The target is a single-strand DNA-binding protein from Micrococcales.

Target sequence: MSAPAPAEAPPDLNEVRLVGRVSGEPAERVLPSGDPIVTLRVVVRRKASTARRNAAPVDTIDVACFSATTRRRAAALTADTVVEVEGSLRRRFFRTAQGAASRYEVEAASVRRVKG

Starting antibody Fv, numbered sequentially along each chain: VH: QVQLVQSGAEVKKPGASVKVSCKAFGYTFTLYSMHWVRQAPGQGLEWVGWILIKTGETNYAQKFQGRVTMTRDTSISTAYMELSRLRSDDTAVYYCARIDLVLPNSGIWGQGTMVTVSS VL: DIQMTQSPSSVSASVGDRVTIACRASESVYSYLNWYQQRPGKAPQLLIYAADNLESGVPSRFSGSGSGTDFTLTINSLQPEDFATYYCQQLNALPLTFGGGTKLEIK

Predicted structure:
Amino acid sequence: MSAPAPAEAPPDLNEVRLVGRVSGEPAERVLPSGDPIVTLRVVVRRKASTARRNAAPVDTIDVACFSATTRRRAAALTADTVVEVEGSLRRRFFRTAQGAASRYEVEAASVRRVKG
Amino acid sequence: QVQLVQSGAEVKKPGASVKVSCKAFGYTFTLYSMHWVRQAPGQGLEWVGWILIKTGETNYAQKFQGRVTMTRDTSISTAYMELSRLRSDDTAVYYCARIDLVLPNSGIWGQGTMVTVSS
Amino acid sequence: DIQMTQSPSSVSASVGDRVTIACRASESVYSYLNWYQQRPGKAPQLLIYAADNLESGVPSRFSGSGSGTDFTLTINSLQPEDFATYYCQQLNALPLTFGGGTKLEIK
């Protein structure tokens, strides 16, 4: 979600860039609004996982694609494909049996395969 | 030129069915959902349901459950809404619309199809 | 179902006026709310999506604000072509519901 930027103070910054491997298959979903989205998970390795005994050596980052371009590109990806995702970090709200909940995800502005 | 073009006006008797078509132009039909919205004469807008074009998944407003069927034919980029067991209070203009919450340039509506149900 | 209440149901105003239309949801819809303009005899057209984002091609005198349950559409410096009925619609939860509309008449 974006608003027209005013021409005044330095703008807020919300930029994310990830390079990692696609986990599983991209999922095609539809929001209650009827908006189709494609979601995927990008696995990013952590540098030296010495901090915690039970810590996974990776982070699995949820990515959501809303535009026709990013949805099409994401839907064509397969497991273990290395991708670069650029976008913004978004908190999405939804309802559960216990009330309101939220999840952080990267809203993709671009998704592309990384060569080599 | 994104455009939605609907079939022509229909006059029906109570108890009959009507099937309205909506042909999409100028965009990749399978990448979006199609909504149906109706408006009785002099009244406001009422959401009937949507269909996810790629899969055929549907969601209908409860008052239409059991009477409405939304389908599509991706080979001709056309969505359909069929309403059965018509009543006089189904008299309305029926619109198809591509309604997206998140993206600009997404609010595209058909011209509307008048369905008149009279005894 | 989430009920959407618009106020006022109608308003008369002059060219150049500032007009404010309110939309209240019976429960939070976050920012998942669209505004539409419907001119007489025409299909609705999207003005504002996701509460405060102006649709491409819509004049900047239109703006939306609000989140949660209370939303506002504002028209600054009303023009003759703004003579229409305005609807809000929540897109947070099924069934998707519209407000009852606000008819804007120009004196």

All structures here are computer models, and the effects on binding are predicted from them rather than measured.

## Mutant 1

Heavy-chain L31A with light-chain Y30D is a predicted loss against the starting design, which remains the baseline. Originally, the heavy-chain L31 backbone hydrogen-bonds to target R71, and light-chain Y30 rests against target F93. The mutant cannot be placed reliably on the target. Alanine could still make the backbone bond, so losing the aromatic ring seems the likelier cause.

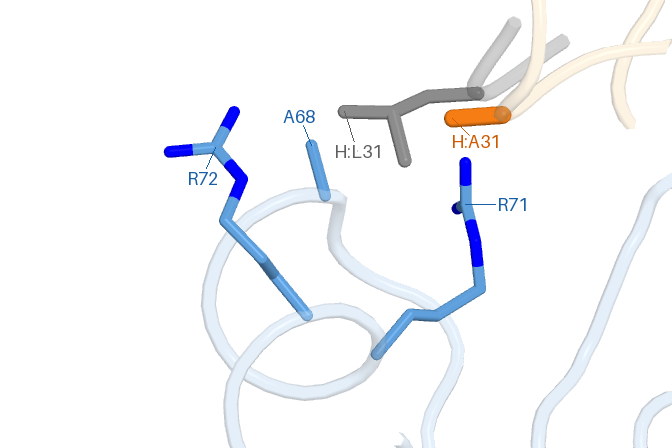
Heavy-chain L31A, overlaid on the baseline pose near target A68, R71 and R72, with the old side chain gray, the new one orange and the target blue. Dashes in these pictures mark polar contacts in a single prediction; the description keeps to bonds found in a majority of the models.

## Mutant 2

Light-chain N53H/N92G gives a better predicted binder and becomes the baseline. Light-chain position 53 has no stable target contact before or after, and position 92 only grazes target P32 either way. Elsewhere, the light-chain S28 backbone gains a hydrogen bond to target R95. Glycine may let the neighboring loops settle differently, but neither replacement can be credited alone.

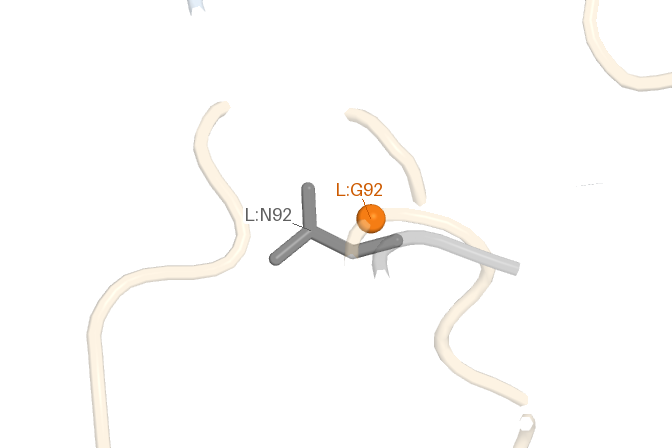
Light-chain N92G, with no target residue near enough to show.

## Mutant 3

Light-chain Y32F/A93S brings a predicted loss and is dropped. Light-chain Y32 hydrogen-bonds to the backbone of target F93, whereas phenylalanine, lacking the hydroxyl, makes no lasting contact. Light-chain A93 brushes target P32 and R95, and serine reaches only P32. The missing hydrogen bond plausibly outweighs new packing between heavy-chain K54 and target E28.

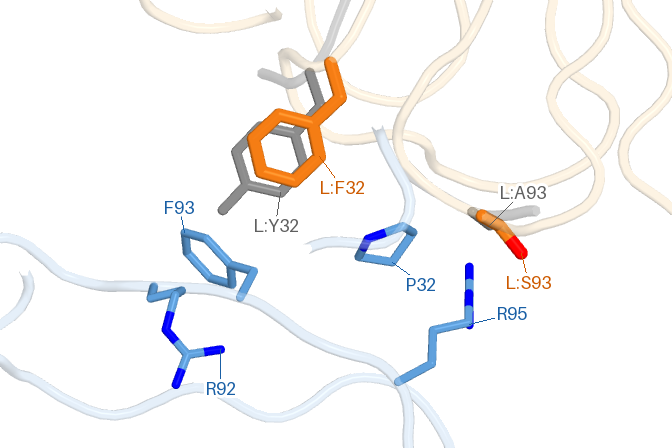
Light-chain Y32F/A93S beside target P32, R92, F93 and R95.

## Mutant 4

Combining heavy-chain S33N with light-chain L91F makes a far poorer predicted binder, so the baseline stands. Heavy-chain S33 sits against target G34 and hydrogen-bonds to its backbone, while light-chain L91 touches target S33. The mutant has no dependable bound arrangement. Both replacements add bulk, suggesting little spare room around this target loop.

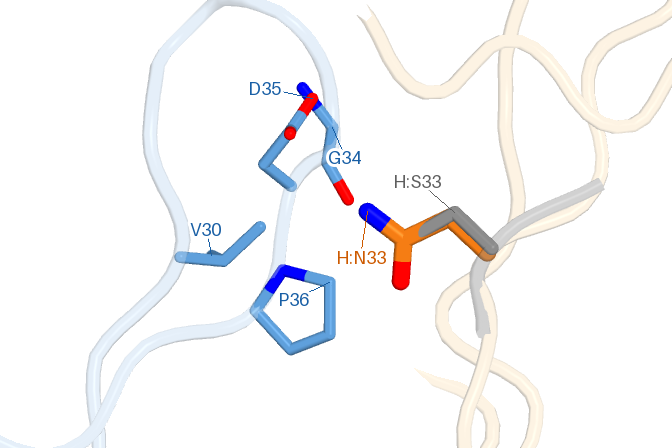
Heavy-chain S33N, superimposed on the baseline pose, with target V30, G34, D35 and P36.

## Mutant 5

Heavy-chain L31D/L101A is a predicted gain, and both replacements are carried forward. Heavy-chain D31 keeps the backbone bond to target R71, and adds packing against A68 and a salt bridge to R72. An acidic residue is a natural partner for this arginine-bearing helix.

In CDR-H3, A101 gives up leucine's contact with target S33 but retains the backbone bond to target D35. The neighboring heavy-chain V102 gains a backbone bond to that same aspartate. Either site could account for the gain.

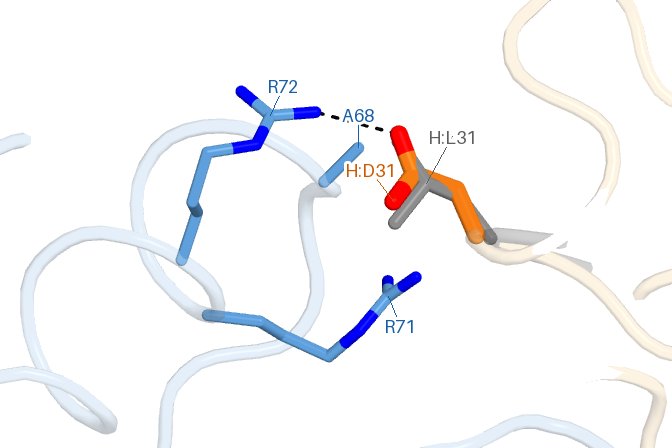
Heavy-chain L31D with target A68, R71 and R72.

## Mutant 6

A large predicted loss follows from heavy-chain W50Q with light-chain L96F, and neither is kept. Heavy-chain W50 lies across target V30, S33 and G34 and hydrogen-bonds to the P32 backbone, while light-chain L96 meets target S33. The mutant's placement is too uncertain to assign contacts. Glutamine probably cannot replace the broad indole surface, and phenylalanine may crowd the loop.

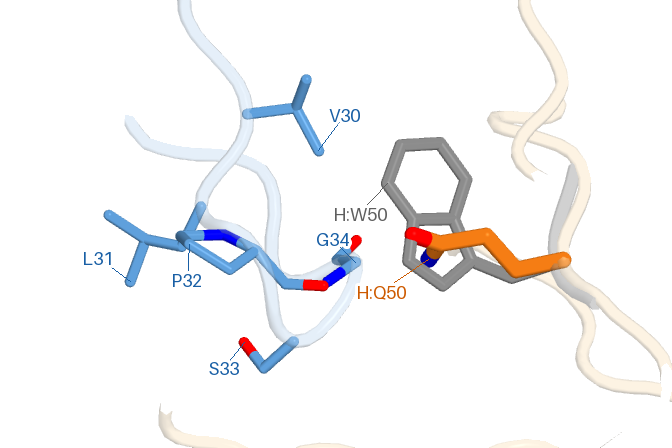
Heavy-chain W50Q, overlaid on the baseline pose beside target residues V30 through G34.

## Mutant 7

Light-chain L91Q/L96E is a much poorer predicted binder and is set aside. Both CDR-L3 leucines press against target S33. Glutamine preserves that contact, but glutamate only skims target P32, S33 and G34. A likely penalty is the cost of stripping water from polar and charged groups where nonpolar ones fit before.

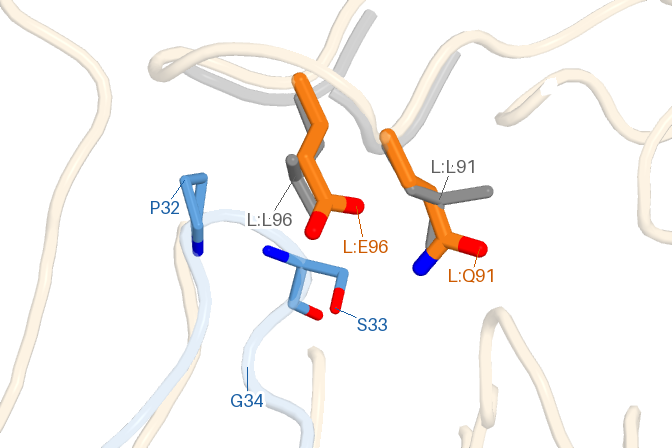
Light-chain L91Q/L96E around target P32, S33 and G34.

## Mutant 8

Heavy-chain L52I plus light-chain L94Y produces a large predicted loss, leaving the baseline unchanged. Heavy-chain position 52 shifts its packing from target P36 to V30 and G34. Light-chain position 94 still meets target P32, and heavy-chain L103 gains contact with target S67. These contacts do not explain so large a drop.

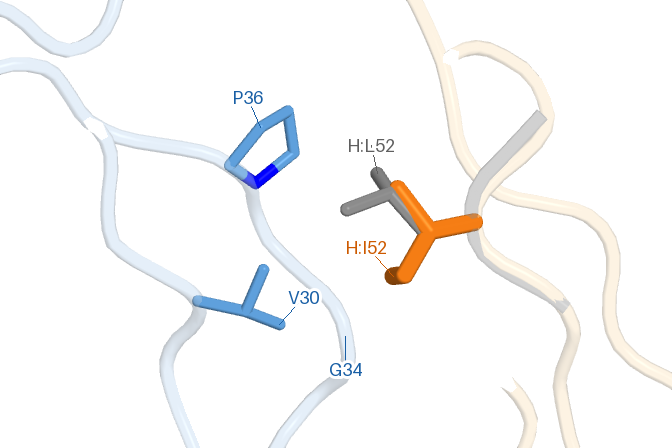
Heavy-chain L52I among target V30, G34 and P36.

## Mutant 9

Heavy-chain A101L, which restores the starting leucine, is a predicted loss, so alanine stays. Leucine regains contact with target S33 and keeps the backbone bond to target D35, while light-chain Y32 picks up packing and a hydrogen bond with target F93. However, heavy-chain V102 loses its backbone bond to target D35. This single replacement shows that alanine is favored in this baseline, perhaps because it lets CDR-H3 sit more comfortably. Extra contacts need not mean better predicted binding.

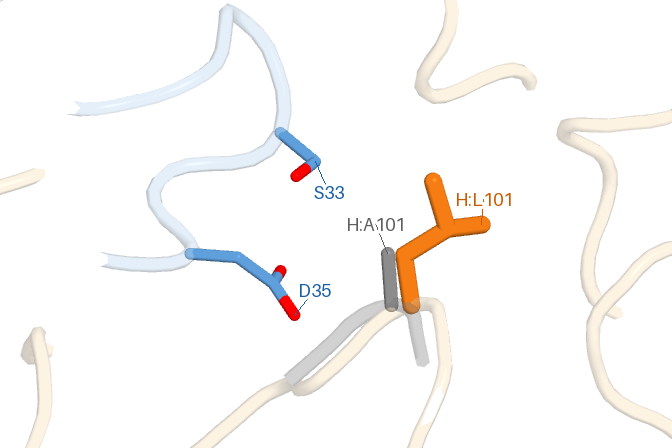
Heavy-chain A101L next to target S33 and D35.

## Mutant 10

With light-chain Y30G/L94Y, the antibody is a poorer predicted binder, and the baseline holds. Light-chain Y30 lies against F93 and F94 on a target strand, and glycine loses both contacts. Light-chain Y94 maintains leucine's contact with target P32, and heavy-chain L103 again reaches target S67. Lost aromatic packing is a reasonable explanation, although L94Y also appears in mutant 8 and may contribute.

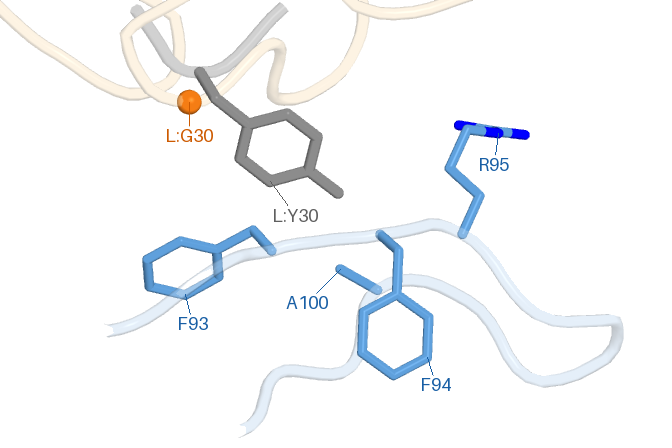
Light-chain Y30G facing target F93, F94, R95 and A100.

## Mutant 11

Light-chain L94I/L96Y causes a large predicted loss and is discarded. The two leucines contact target P32 and S33, respectively, and no trustworthy complex emerges for the mutant. Phenylalanine, glutamate and tyrosine at light-chain position 96 all accompany large losses. This suggests a snug site suited to leucine, though each comes with a second replacement.

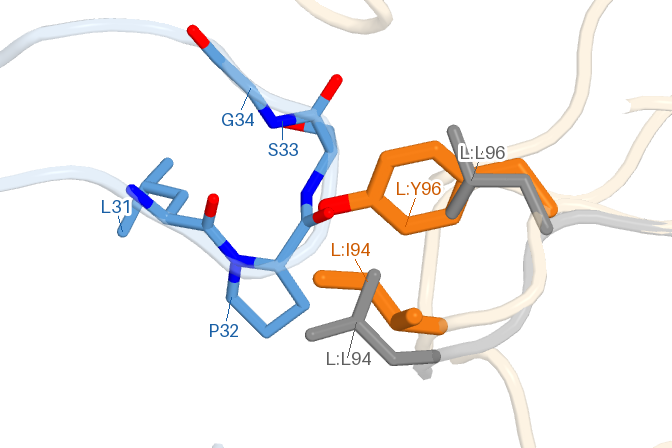
Light-chain L94I/L96Y, superimposed on the baseline pose, with target L31, P32, S33 and G34.

## Mutant 12

Heavy-chain D100S yields a better predicted binder and becomes the baseline. Heavy-chain D100 sits against target D35, bringing negative charges together. Serine hydrogen-bonds to that aspartate instead, and heavy-chain V102 exchanges its backbone bond to it for packing. The gain belongs to this one replacement, most likely because a neutral hydrogen-bond donor relieves the repulsion.

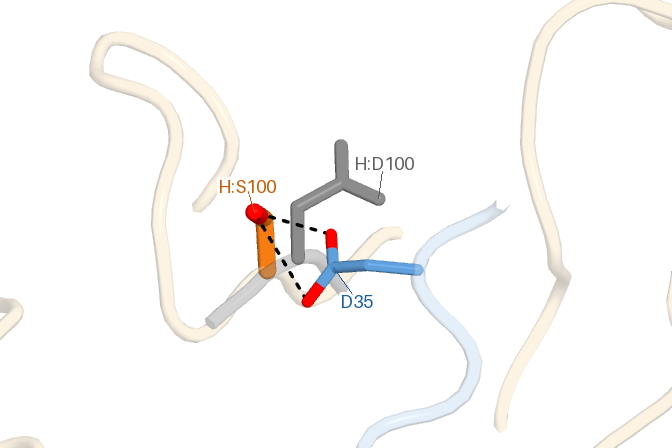
Heavy-chain D100S beside target D35.

## Mutant 13

Heavy-chain Y32S leaves predicted binding essentially unchanged and is not adopted. The tyrosine makes only glancing contact with target A68, and serine makes none that persists. Although it belongs to CDR-H1, this ring appears to contribute little to the interface.

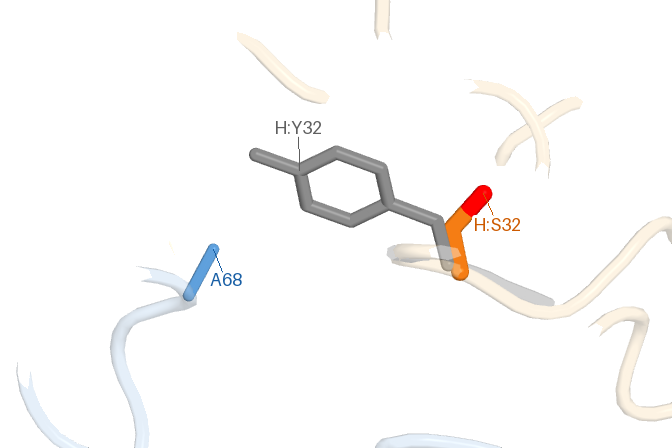
Heavy-chain Y32S near target A68.

## Mutant 14

Heavy-chain D31Y with light-chain Y30F is predicted to be about neutral, so the baseline is retained. Heavy-chain Y31 keeps the contacts with target A68 and R71 but loses the salt bridge to R72. Light-chain F30 still meets target F93 and F94 and also reaches A100. Either the effects offset each other, or neither the salt bridge nor the light-chain hydroxyl matters much.

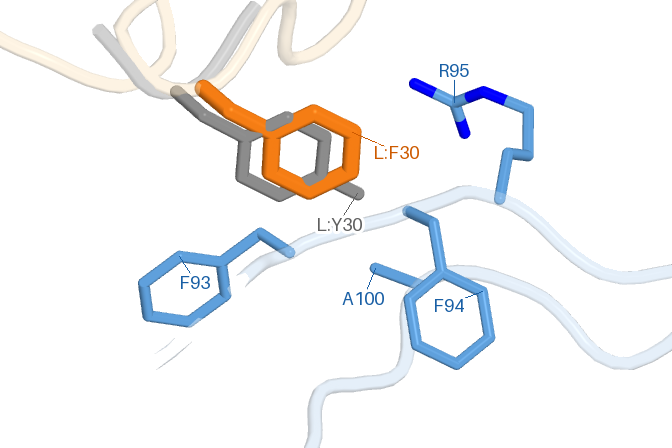
Light-chain Y30F with target F93, F94, R95 and A100.

## Mutant 15

Pairing heavy-chain H35I with light-chain Y30D gives a far poorer predicted binder, and neither is carried forward. Heavy-chain H35 hydrogen-bonds to the backbone of target S33, which isoleucine's side chain cannot do. Light-chain D30 still touches target F93 but loses F94, and the bond from light-chain S28 to target R95 disappears. Disruption at both the target loop and the strand may explain the size of the loss.

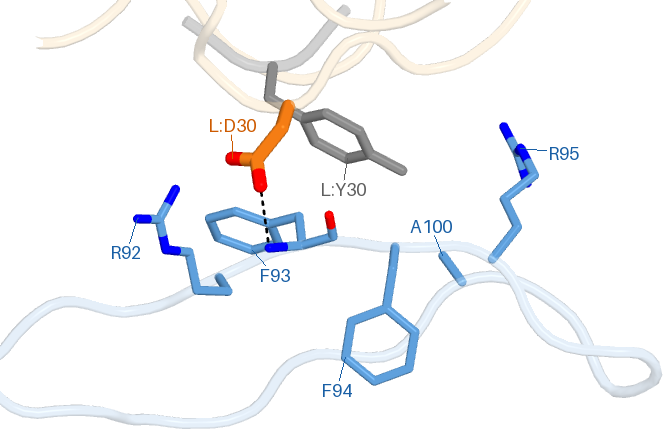
Light-chain Y30D alongside target R92, F93, F94, R95 and A100.

## What the predictions favor

The best design in the series is mutant 12, a far better predicted binder than the start, with a confidently modelled interface. It carries heavy-chain L31D/D100S/L101A and light-chain N53H/N92G.

Final sequence: VH: QVQLVQSGAEVKKPGASVKVSCKAFGYTFTDYSMHWVRQAPGQGLEWVGWILIKTGETNYAQKFQGRVTMTRDTSISTAYMELSRLRSDDTAVYYCARISAVLPNSGIWGQGTMVTVSS VL: DIQMTQSPSSVSASVGDRVTIACRASESVYSYLNWYQQRPGKAPQLLIYAADHLESGVPSRFSGSGSGTDFTLTINSLQPEDFATYYCQQLGALPLTFGGGTKLEIK

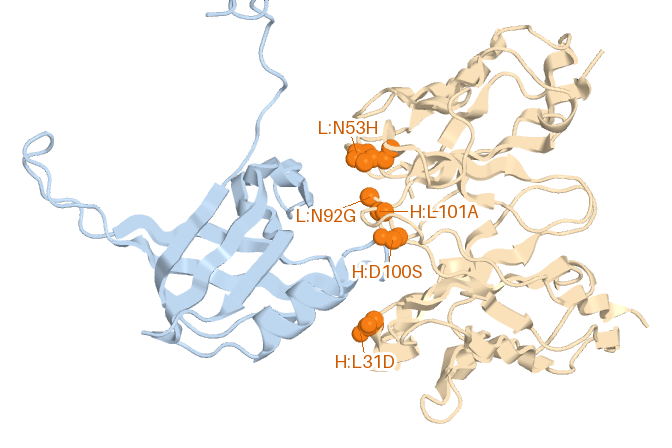
The final complex, with the target pale blue, the antibody pale orange and side chains that differ from the start as orange spheres.

The predictions favor a close fit around the target loop at P32 and S33 and its flanking residues. Heavy-chain S33, H35 and W50 hydrogen-bond to the backbone there, while W50 and leucines at heavy-chain 52 and light-chain 91, 94 and 96 supply packing. Opposite target D35, single replacements support small, uncharged side chains: serine at heavy-chain 100 and alanine at 101.

The evidence elsewhere comes from paired replacements and is less direct. Target F93 and F94 appear to prefer an aromatic ring at light-chain 30, with tyrosine retained at light-chain 32. Aspartate at heavy-chain 31 suits the target helix, though its salt bridge may be dispensable. Salt bridges from heavy-chain K54 to target E28 and from light-chain E27 to target R95 are present but untested.

The predictions argue against placing negative charge beside target D35, removing the ring at light-chain 30, giving up hydrogen bonds to the target loop's backbone, or adding bulk or charge to the pocket that holds it.